The target was a DUF2789 domain-containing protein: MHIENHSITSLFEQLGIGDSEEDINRFINRFAPIPSAVELHEAHCWNQSQAAFLKQAKEEDADWAEVVDQLNVMLRQA

The starting nanobody, numbered sequentially along its chain, was: EVQLLESGGGEVQPGGSLRLSCAASGFTISKSFMHWYRQAPGKQREWVSTIFKTGRTVLASSVKGRFTISRDNAKNTLYLQMSSLRAEDTAVYYCAKPIINRQPFDEELYWGQGTLVTVKP

Predicted starting complex, target first:
């Protein structure tokens, strides 16, 4: 809980999405690639609260910002 | 048997404050995402705020800095503290919880009955 490393697994847990390796890979395969002109938080795969979290965590929390950037790369390359 | 009962709505002057409550039953509020939505007359229902299972909160840009979402786990109650109220905040306010949080675009919600907030001119 408060021992959590900020990681892709913990990001998916925070967003309320399945966070196993298989679940994460399935999510990436389903929604990648997002268009280069679309910001990560603007992608169609998020509901409003998830989009708000991604934008606000990126802007306000350096530890989450790194993980959000990692997710952004994953969703643009698959 | 999930029930969500909003209260605390009323009439308030511009710049005023109200605190809305949502008494939850049939589930443990701290184990769920909890949302506030609102619906102004003649408009679609819009998302206002969410408190995550971890306690992290997010707010719509239109209310960020003026509203605060919180919960009291012992009372199983969700709150929306509203301040610096404006005419555009006039709406019926709803609390909501997801039925199942599986995928971002598949969120289905249980809804309360709503509580009316009127900001008088």

All structures and outcomes here came from computed predictions of the interface, not from measurement.

The first variant was F33Y/V58W in the binder, and its predicted binding worsened. In CDR1, Phe33 had rested on target Leu15 and Gly16, while Val58 in CDR2 had sat against a target helix at Ser49, Ala52, Phe53 and Gln56. The variant could not be placed reliably on the target. Tryptophan may have been too large for the valine's space, though the effects of the two mutations could not be separated. The starting design remained the incumbent.

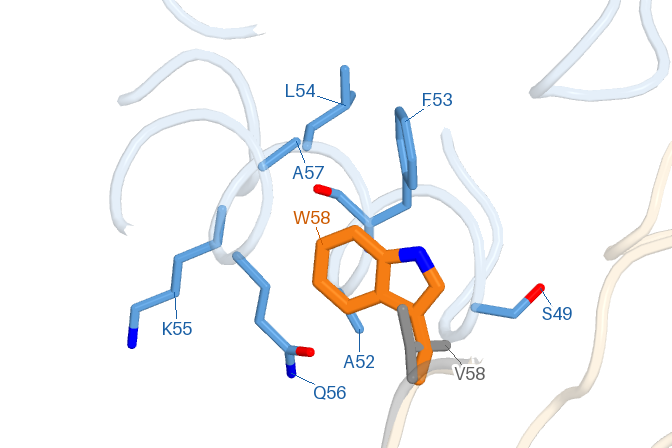
V58W is overlaid on the earlier pose near target Ser49, Ala52, Phe53 and Gln56, with the old side chain gray, the new one orange and target residues blue. The close-ups each come from a single predicted structure, whose polar contacts are dashed; the text counts only contacts that most of the models share.

From what the model said, R56Y likely enhanced binding by a large margin. The CDR2 arginine had lain against target Phe53 and formed a salt bridge with Asp61. Tyrosine gave up that bridge and packed against both Phe53 and Gln56, so a ring apparently suited this helical surface better than a flexible, charged chain. Nearby, binder Phe52 picked up target Ser49, and binder Val58 lost touch with target Gln56. This variant became the incumbent.

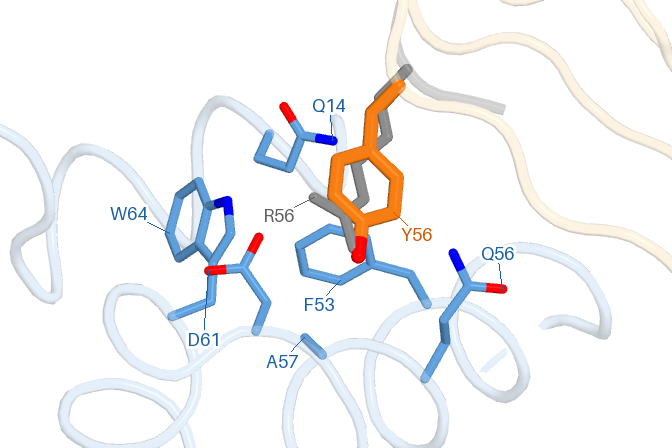
R56Y is shown with target Phe53, Gln56 and Asp61.

The computed verdict on V58Y was greatly reduced binding. Valine had fitted against target Ser49, Ala52 and Phe53, and with tyrosine there no dependable binding mode emerged. This mutation came alone, and the simplest inference was that the helix lay too close to admit a large ring.

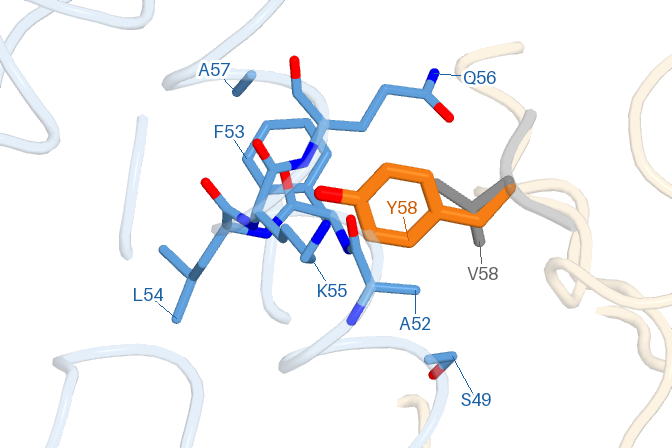
V58Y is laid onto the earlier pose beside target Ser49, Ala52 and Phe53.

With F52M in the binder, predicted binding worsened. The CDR2 phenylalanine had touched target Gln14, Ser49 and Phe53. Methionine kept Gln14 and Phe53 but no longer reached Ser49. Although similarly hydrophobic, its flexible chain probably filled the space less well than a flat, rigid ring, and Phe52 stayed.

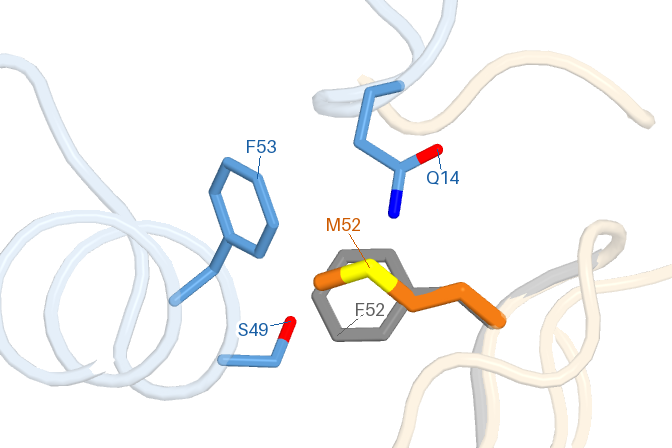
F52M is shown among target Gln14, Ser49 and Phe53.

According to the model, V58Y/I100D likely diminished binding sharply. Ile100 in CDR3 had made no consistent target contact, whereas Val58 had been seated on the target helix. The complex could not be modelled with confidence. Since V58Y alone had done the same, little could be learned about the aspartate.

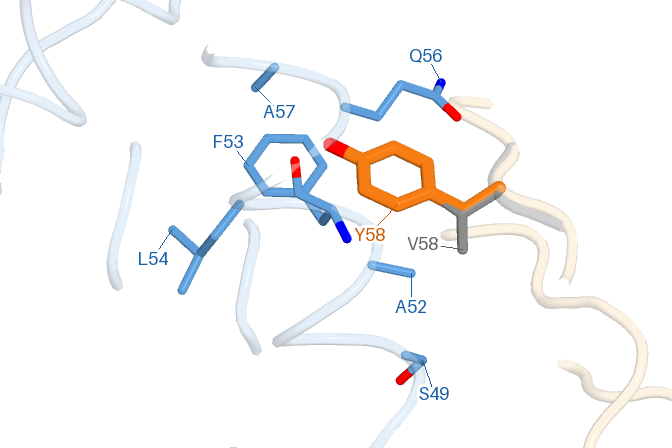
V58Y from V58Y/I100D is superimposed on the earlier pose near target Ser49, Ala52 and Phe53.

The verdict on N101S/P104S was improved predicted binding. Position 101 in CDR3 had no lasting contact with the target as either asparagine or serine. Pro104 had only grazed target Phe27, Cys45, Asn47 and Gln50, whereas Ser104 made a backbone hydrogen bond to Asn47. Its neighbours also gained packing: binder Arg102 against target Ile17, binder Gln103 against target Gly16, and binder Phe105 against target Trp46. Replacing proline frees a backbone NH and relaxes the chain, which may have let the loop settle, although neither mutation was tested alone. Both serines were carried forward in the new incumbent.

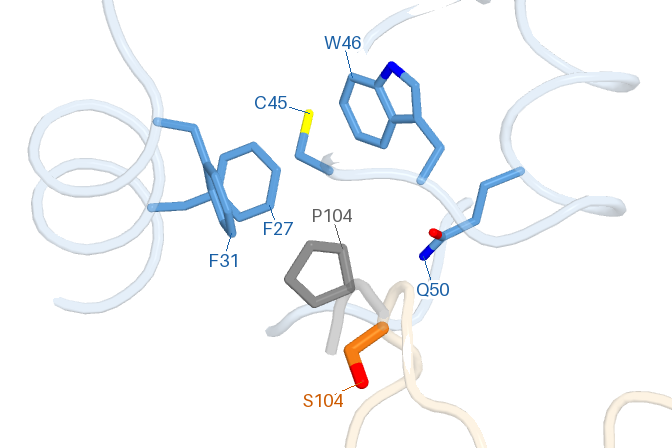
P104S is shown with target Phe27, Cys45, Trp46 and Gln50.

For F52H/V58I in the binder, computed binding worsened greatly. Phe52 and Val58 had both leaned on target Ser49 and Phe53, and with both changed the nanobody found no reliable position. Histidine is smaller and more polar than phenylalanine, and isoleucine adds a carbon to valine, so either could have disturbed this shared patch.

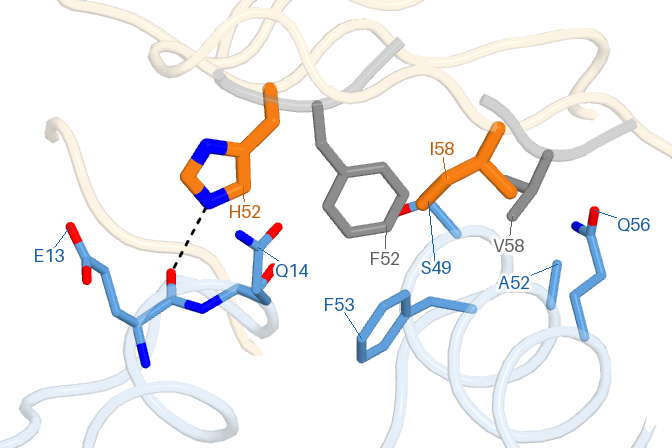
F52H and V58I are shown near target Gln14, Ser49, Ala52 and Phe53.

The model indicated that T54H/V58L likely diminished binding by a wide margin. Thr54 in CDR2 had packed against target Gln14 and hydrogen-bonded to it, while Val58 had covered target Ser49, Ala52 and Phe53. No trustworthy arrangement was found for the variant. Both replacements were larger than the originals, making crowding plausible at either site.

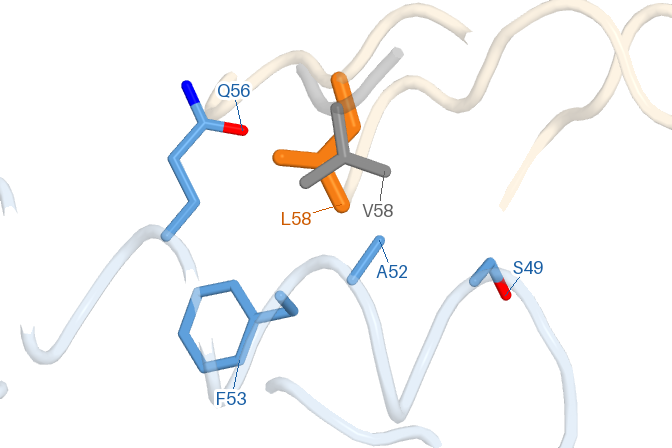
V58L is shown beside target Ser49, Ala52, Phe53 and Gln56.

The predicted verdict on F52H alone was reduced binding. Histidine still lay against target Gln14 and Phe53, and it added hydrogen bonds to the backbone and side chain of Gln14, but it lost Ser49. Elsewhere, binder Trp47 and Glu107 gained hydrogen bonds to target Gln48 and Asn47 respectively, while binder Phe33 left target Leu15 and binder Tyr56 lost a hydrogen bond to target Gln56. The new polar contacts apparently did not repay the loss of phenylalanine's packing. The setback was milder than with F52H/V58I, suggesting that even isoleucine at 58 had carried a cost.

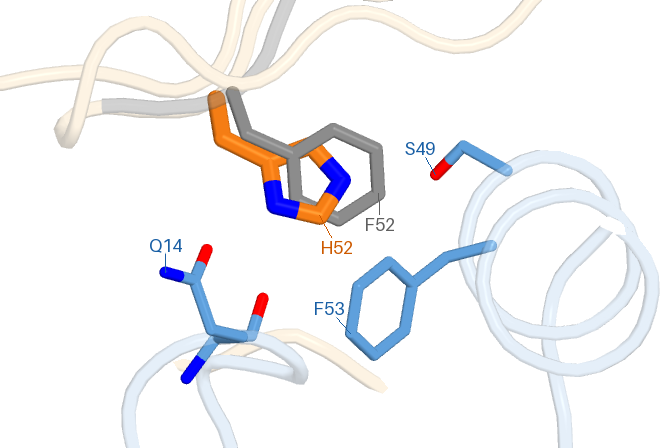
F52H is shown with target Gln14, Ser49 and Phe53.

With F105N in the binder, predicted binding held about steady. The CDR3 phenylalanine had rested on target Phe31, Cys45 and Trp46. Asparagine kept only Cys45 of these and added a hydrogen bond to the backbone of His44. Binder Gln103 gained hydrogen bonds to target Asn47, Ser49 and the Leu15 backbone, while the loop's packing against target Gly16 and Ile17 disappeared. Polar gains seemed roughly to balance the lost packing, and the incumbent kept Phe105.

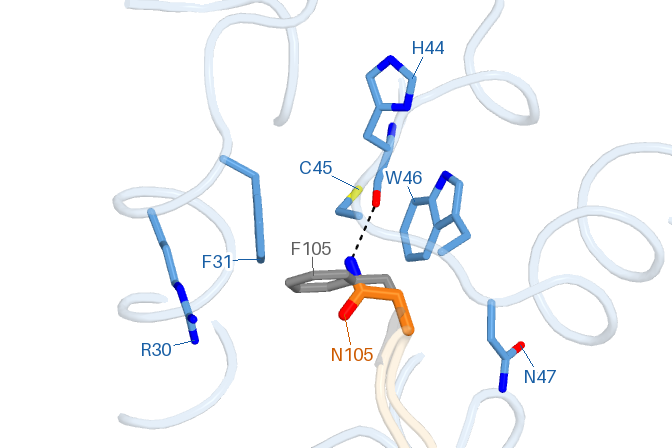
F105N is shown near target Phe31, His44, Cys45 and Trp46.

From what the model said, V58Y/E107L likely diminished binding severely. Glu107 in CDR3 had only brushed target Asn47, while Val58 had remained against target Ser49, Ala52 and Phe53. Like the other variants with Tyr58, this one could not be docked convincingly. The tyrosine was probably enough to explain that, leaving the leucine's effect unknown.

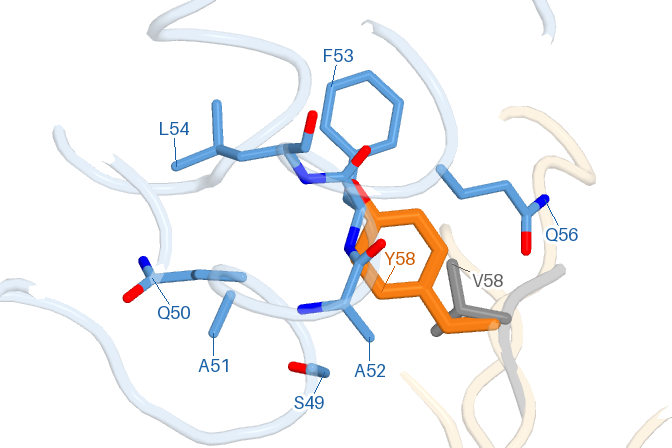
V58Y from V58Y/E107L is overlaid on the earlier pose by target Ser49, Ala52 and Phe53.

The computed verdict on F33Y/F105T was reduced binding. Phe33 had touched target Leu15 and Gly16; tyrosine kept Gly16 and hydrogen-bonded to the backbones of Glu13, Gln14 and Gly16. Threonine at 105 retained target Cys45 but lost Phe31 and Trp46. Binder Arg102 also lost its hydrogen bond and packing with target Ile17, and binder Gln103 its packing with target Gly16. A looser CDR3 may have outweighed the new hydrogen bonds, but neither mutation could be singled out.

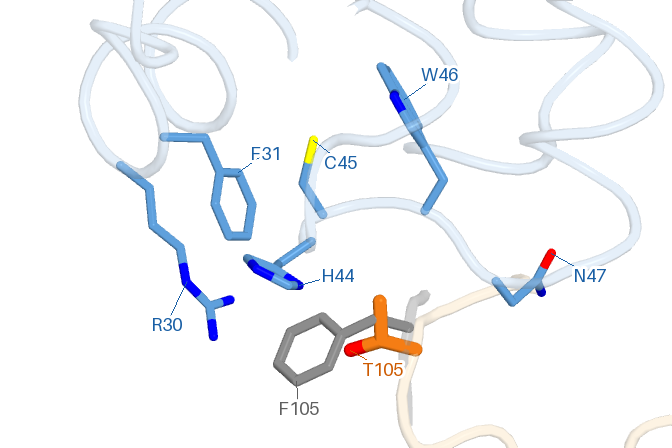
F105T is shown with target Phe31, Cys45 and Trp46.

For Q103D in the binder, modelled binding worsened. Glutamine had lain against target Gly16, with a hydrogen bond joining their backbones, whereas aspartate hardly reached that residue. Binder Arg102 lost its hold on target Ile17, and binder Phe105 lost target Trp46. A short, charged side chain is costly to shield from water, which may have drawn this stretch of CDR3 away from the surface.

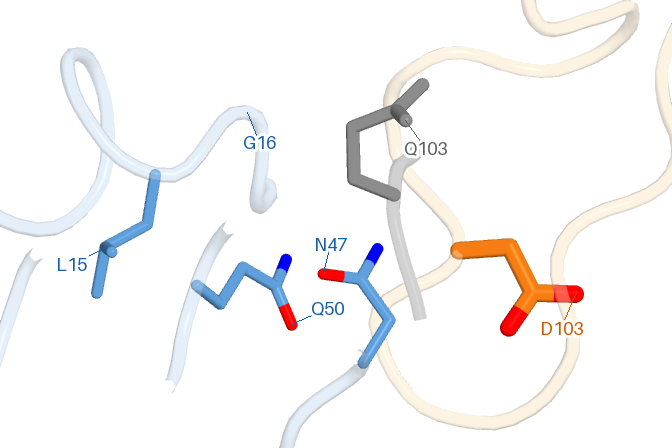
Q103D is shown near target Leu15, Gly16, Asn47 and Gln50.

By the model's account, F52W likely diminished binding greatly. Tryptophan touched the same target residues as phenylalanine, namely Gln14, Ser49 and Phe53, and binder Glu107 gained a hydrogen bond to target Asn47. The contacts did not explain the drop, though strain from the larger ring was one possibility.

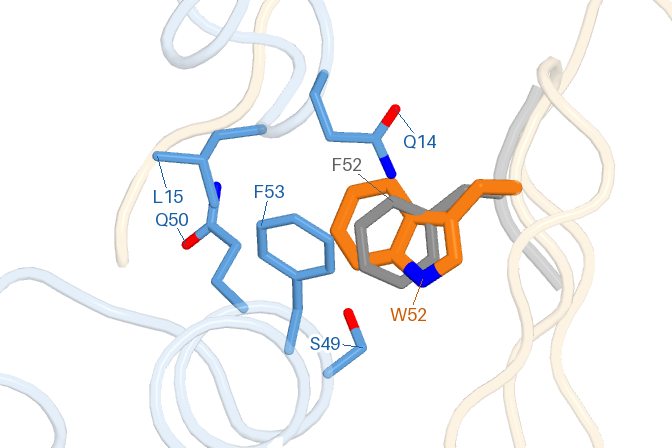
F52W is shown among target Gln14, Ser49 and Phe53.

The verdict on Y56F was reduced predicted binding. Removing the hydroxyl removed the hydrogen bond to target Gln56, although the ring stayed on Phe53 and also met Ala57. Binder Val58 regained target Gln56 and binder Gln103 bonded to target Asn47, but CDR3 lost packing against target Gly16 and Ile17. The comparison suggested that tyrosine's hydroxyl contributed along with its ring.

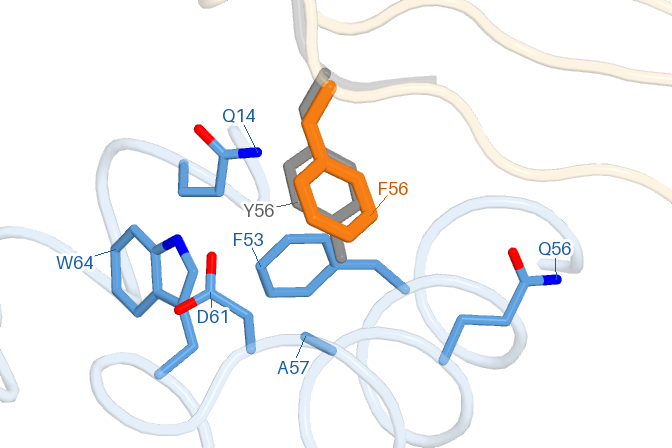
Y56F is shown beside target Phe53, Gln56 and Ala57.

With Q103M in the binder, predicted binding improved. Methionine preserved the backbone-to-backbone hydrogen bond with target Gly16, shifted its packing from Gly16 to Gln50, and added a backbone hydrogen bond to Gln50. Target Asn47 exchanged its hydrogen bond with binder Ser104 for one with binder Glu107. Taken with the aspartate result, this suggested that the site preferred a long, uncharged side chain and did not need a polar tip. The variant became the incumbent.

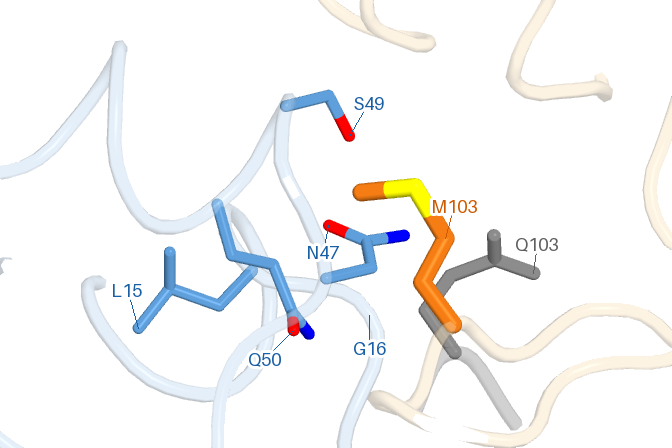
Q103M is shown with target Gly16, Asn47 and Gln50.

The model suggested that T57V likely had no appreciable effect on binding. This CDR2 residue hydrogen-bonded to target Gln56 through its backbone, and the similarly shaped valine did the same. The threonine hydroxyl therefore seemed to matter little to the interface, and the incumbent kept Thr57.

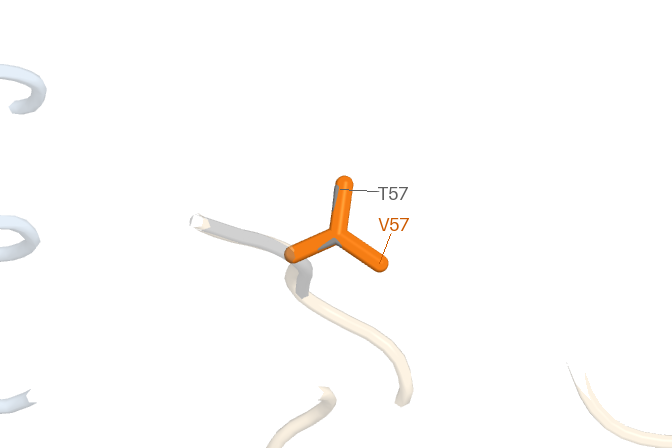
T57V is shown with no target residue close enough to be drawn.

The computed verdict on T50Q/R102L was greatly reduced binding. Glutamine at 50 in CDR2 kept threonine's packing against target Ser49 and added a hydrogen bond to it. In the incumbent, binder Arg102 had formed a salt bridge with target Asp23, despite lying near the like charge of target Arg26; leucine gave up the bridge and rested on Gly16. Binder Phe52 also lost target Ser49, and binder Met103 its backbone hydrogen bond to target Gln50. The missing charge pair, crowding around Ser49, or both could have been responsible.

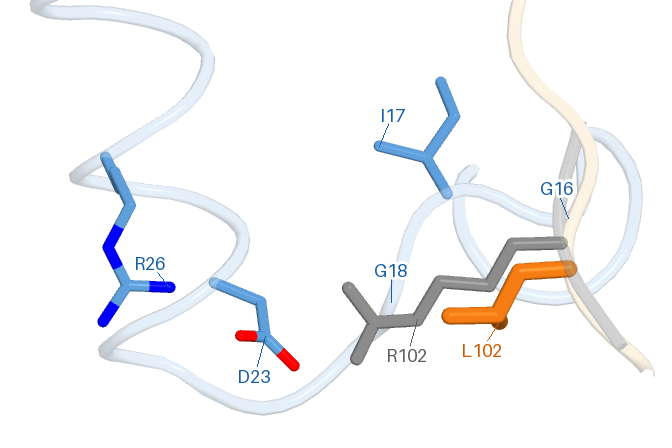
R102L is shown near target Gly16, Asp23 and Arg26.

The best design overall carried R56Y/N101S/Q103M/P104S, had a confidently modelled interface, and was predicted to bind far better than the start: EVQLLESGGGEVQPGGSLRLSCAASGFTISKSFMHWYRQAPGKQREWVSTIFKTGYTVLASSVKGRFTISRDNAKNTLYLQMSSLRAEDTAVYYCAKPIISRMSFDEELYWGQGTLVTVKP

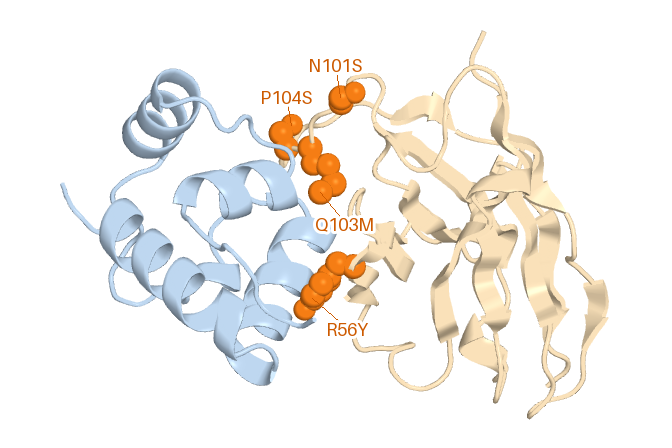
The whole final complex is shown with the target pale blue, the binder pale orange and the side chains of R56Y/N101S/Q103M/P104S as orange spheres.

The predictions favored a binder whose CDR2 fitted closely against the target helix bearing Ser49, Ala52, Phe53 and Gln56. At binder position 56 they preferred tyrosine, which offered both a ring and a hydrogen bond, over arginine or phenylalanine. At 52, phenylalanine ranked above flexible, more polar and larger replacements. At 58 they favored the small valine: every variant with a larger residue fared worse, although only tyrosine was tested alone. Around this core, binder Phe33 and Thr54 met target Gly16 and Gln14, binder Trp47 and Thr50 lay against target Ser49, and binder Lys64 paired with target Glu60, though the needs of these positions were never isolated.

In CDR3, the predictions favored a long, uncharged methionine at 103, with backbone hydrogen bonds to target Gly16 and Gln50, and the pair of serines at 101 and 104. Arg102 was retained opposite target Asp23, on less direct evidence. There was some latitude for asparagine at 105 and, in CDR2, valine at 57. The changes to avoid, by these predictions, were extra bulk at 52 or 58, aspartate at 103, and trading the packing of Phe52 for additional hydrogen bonds.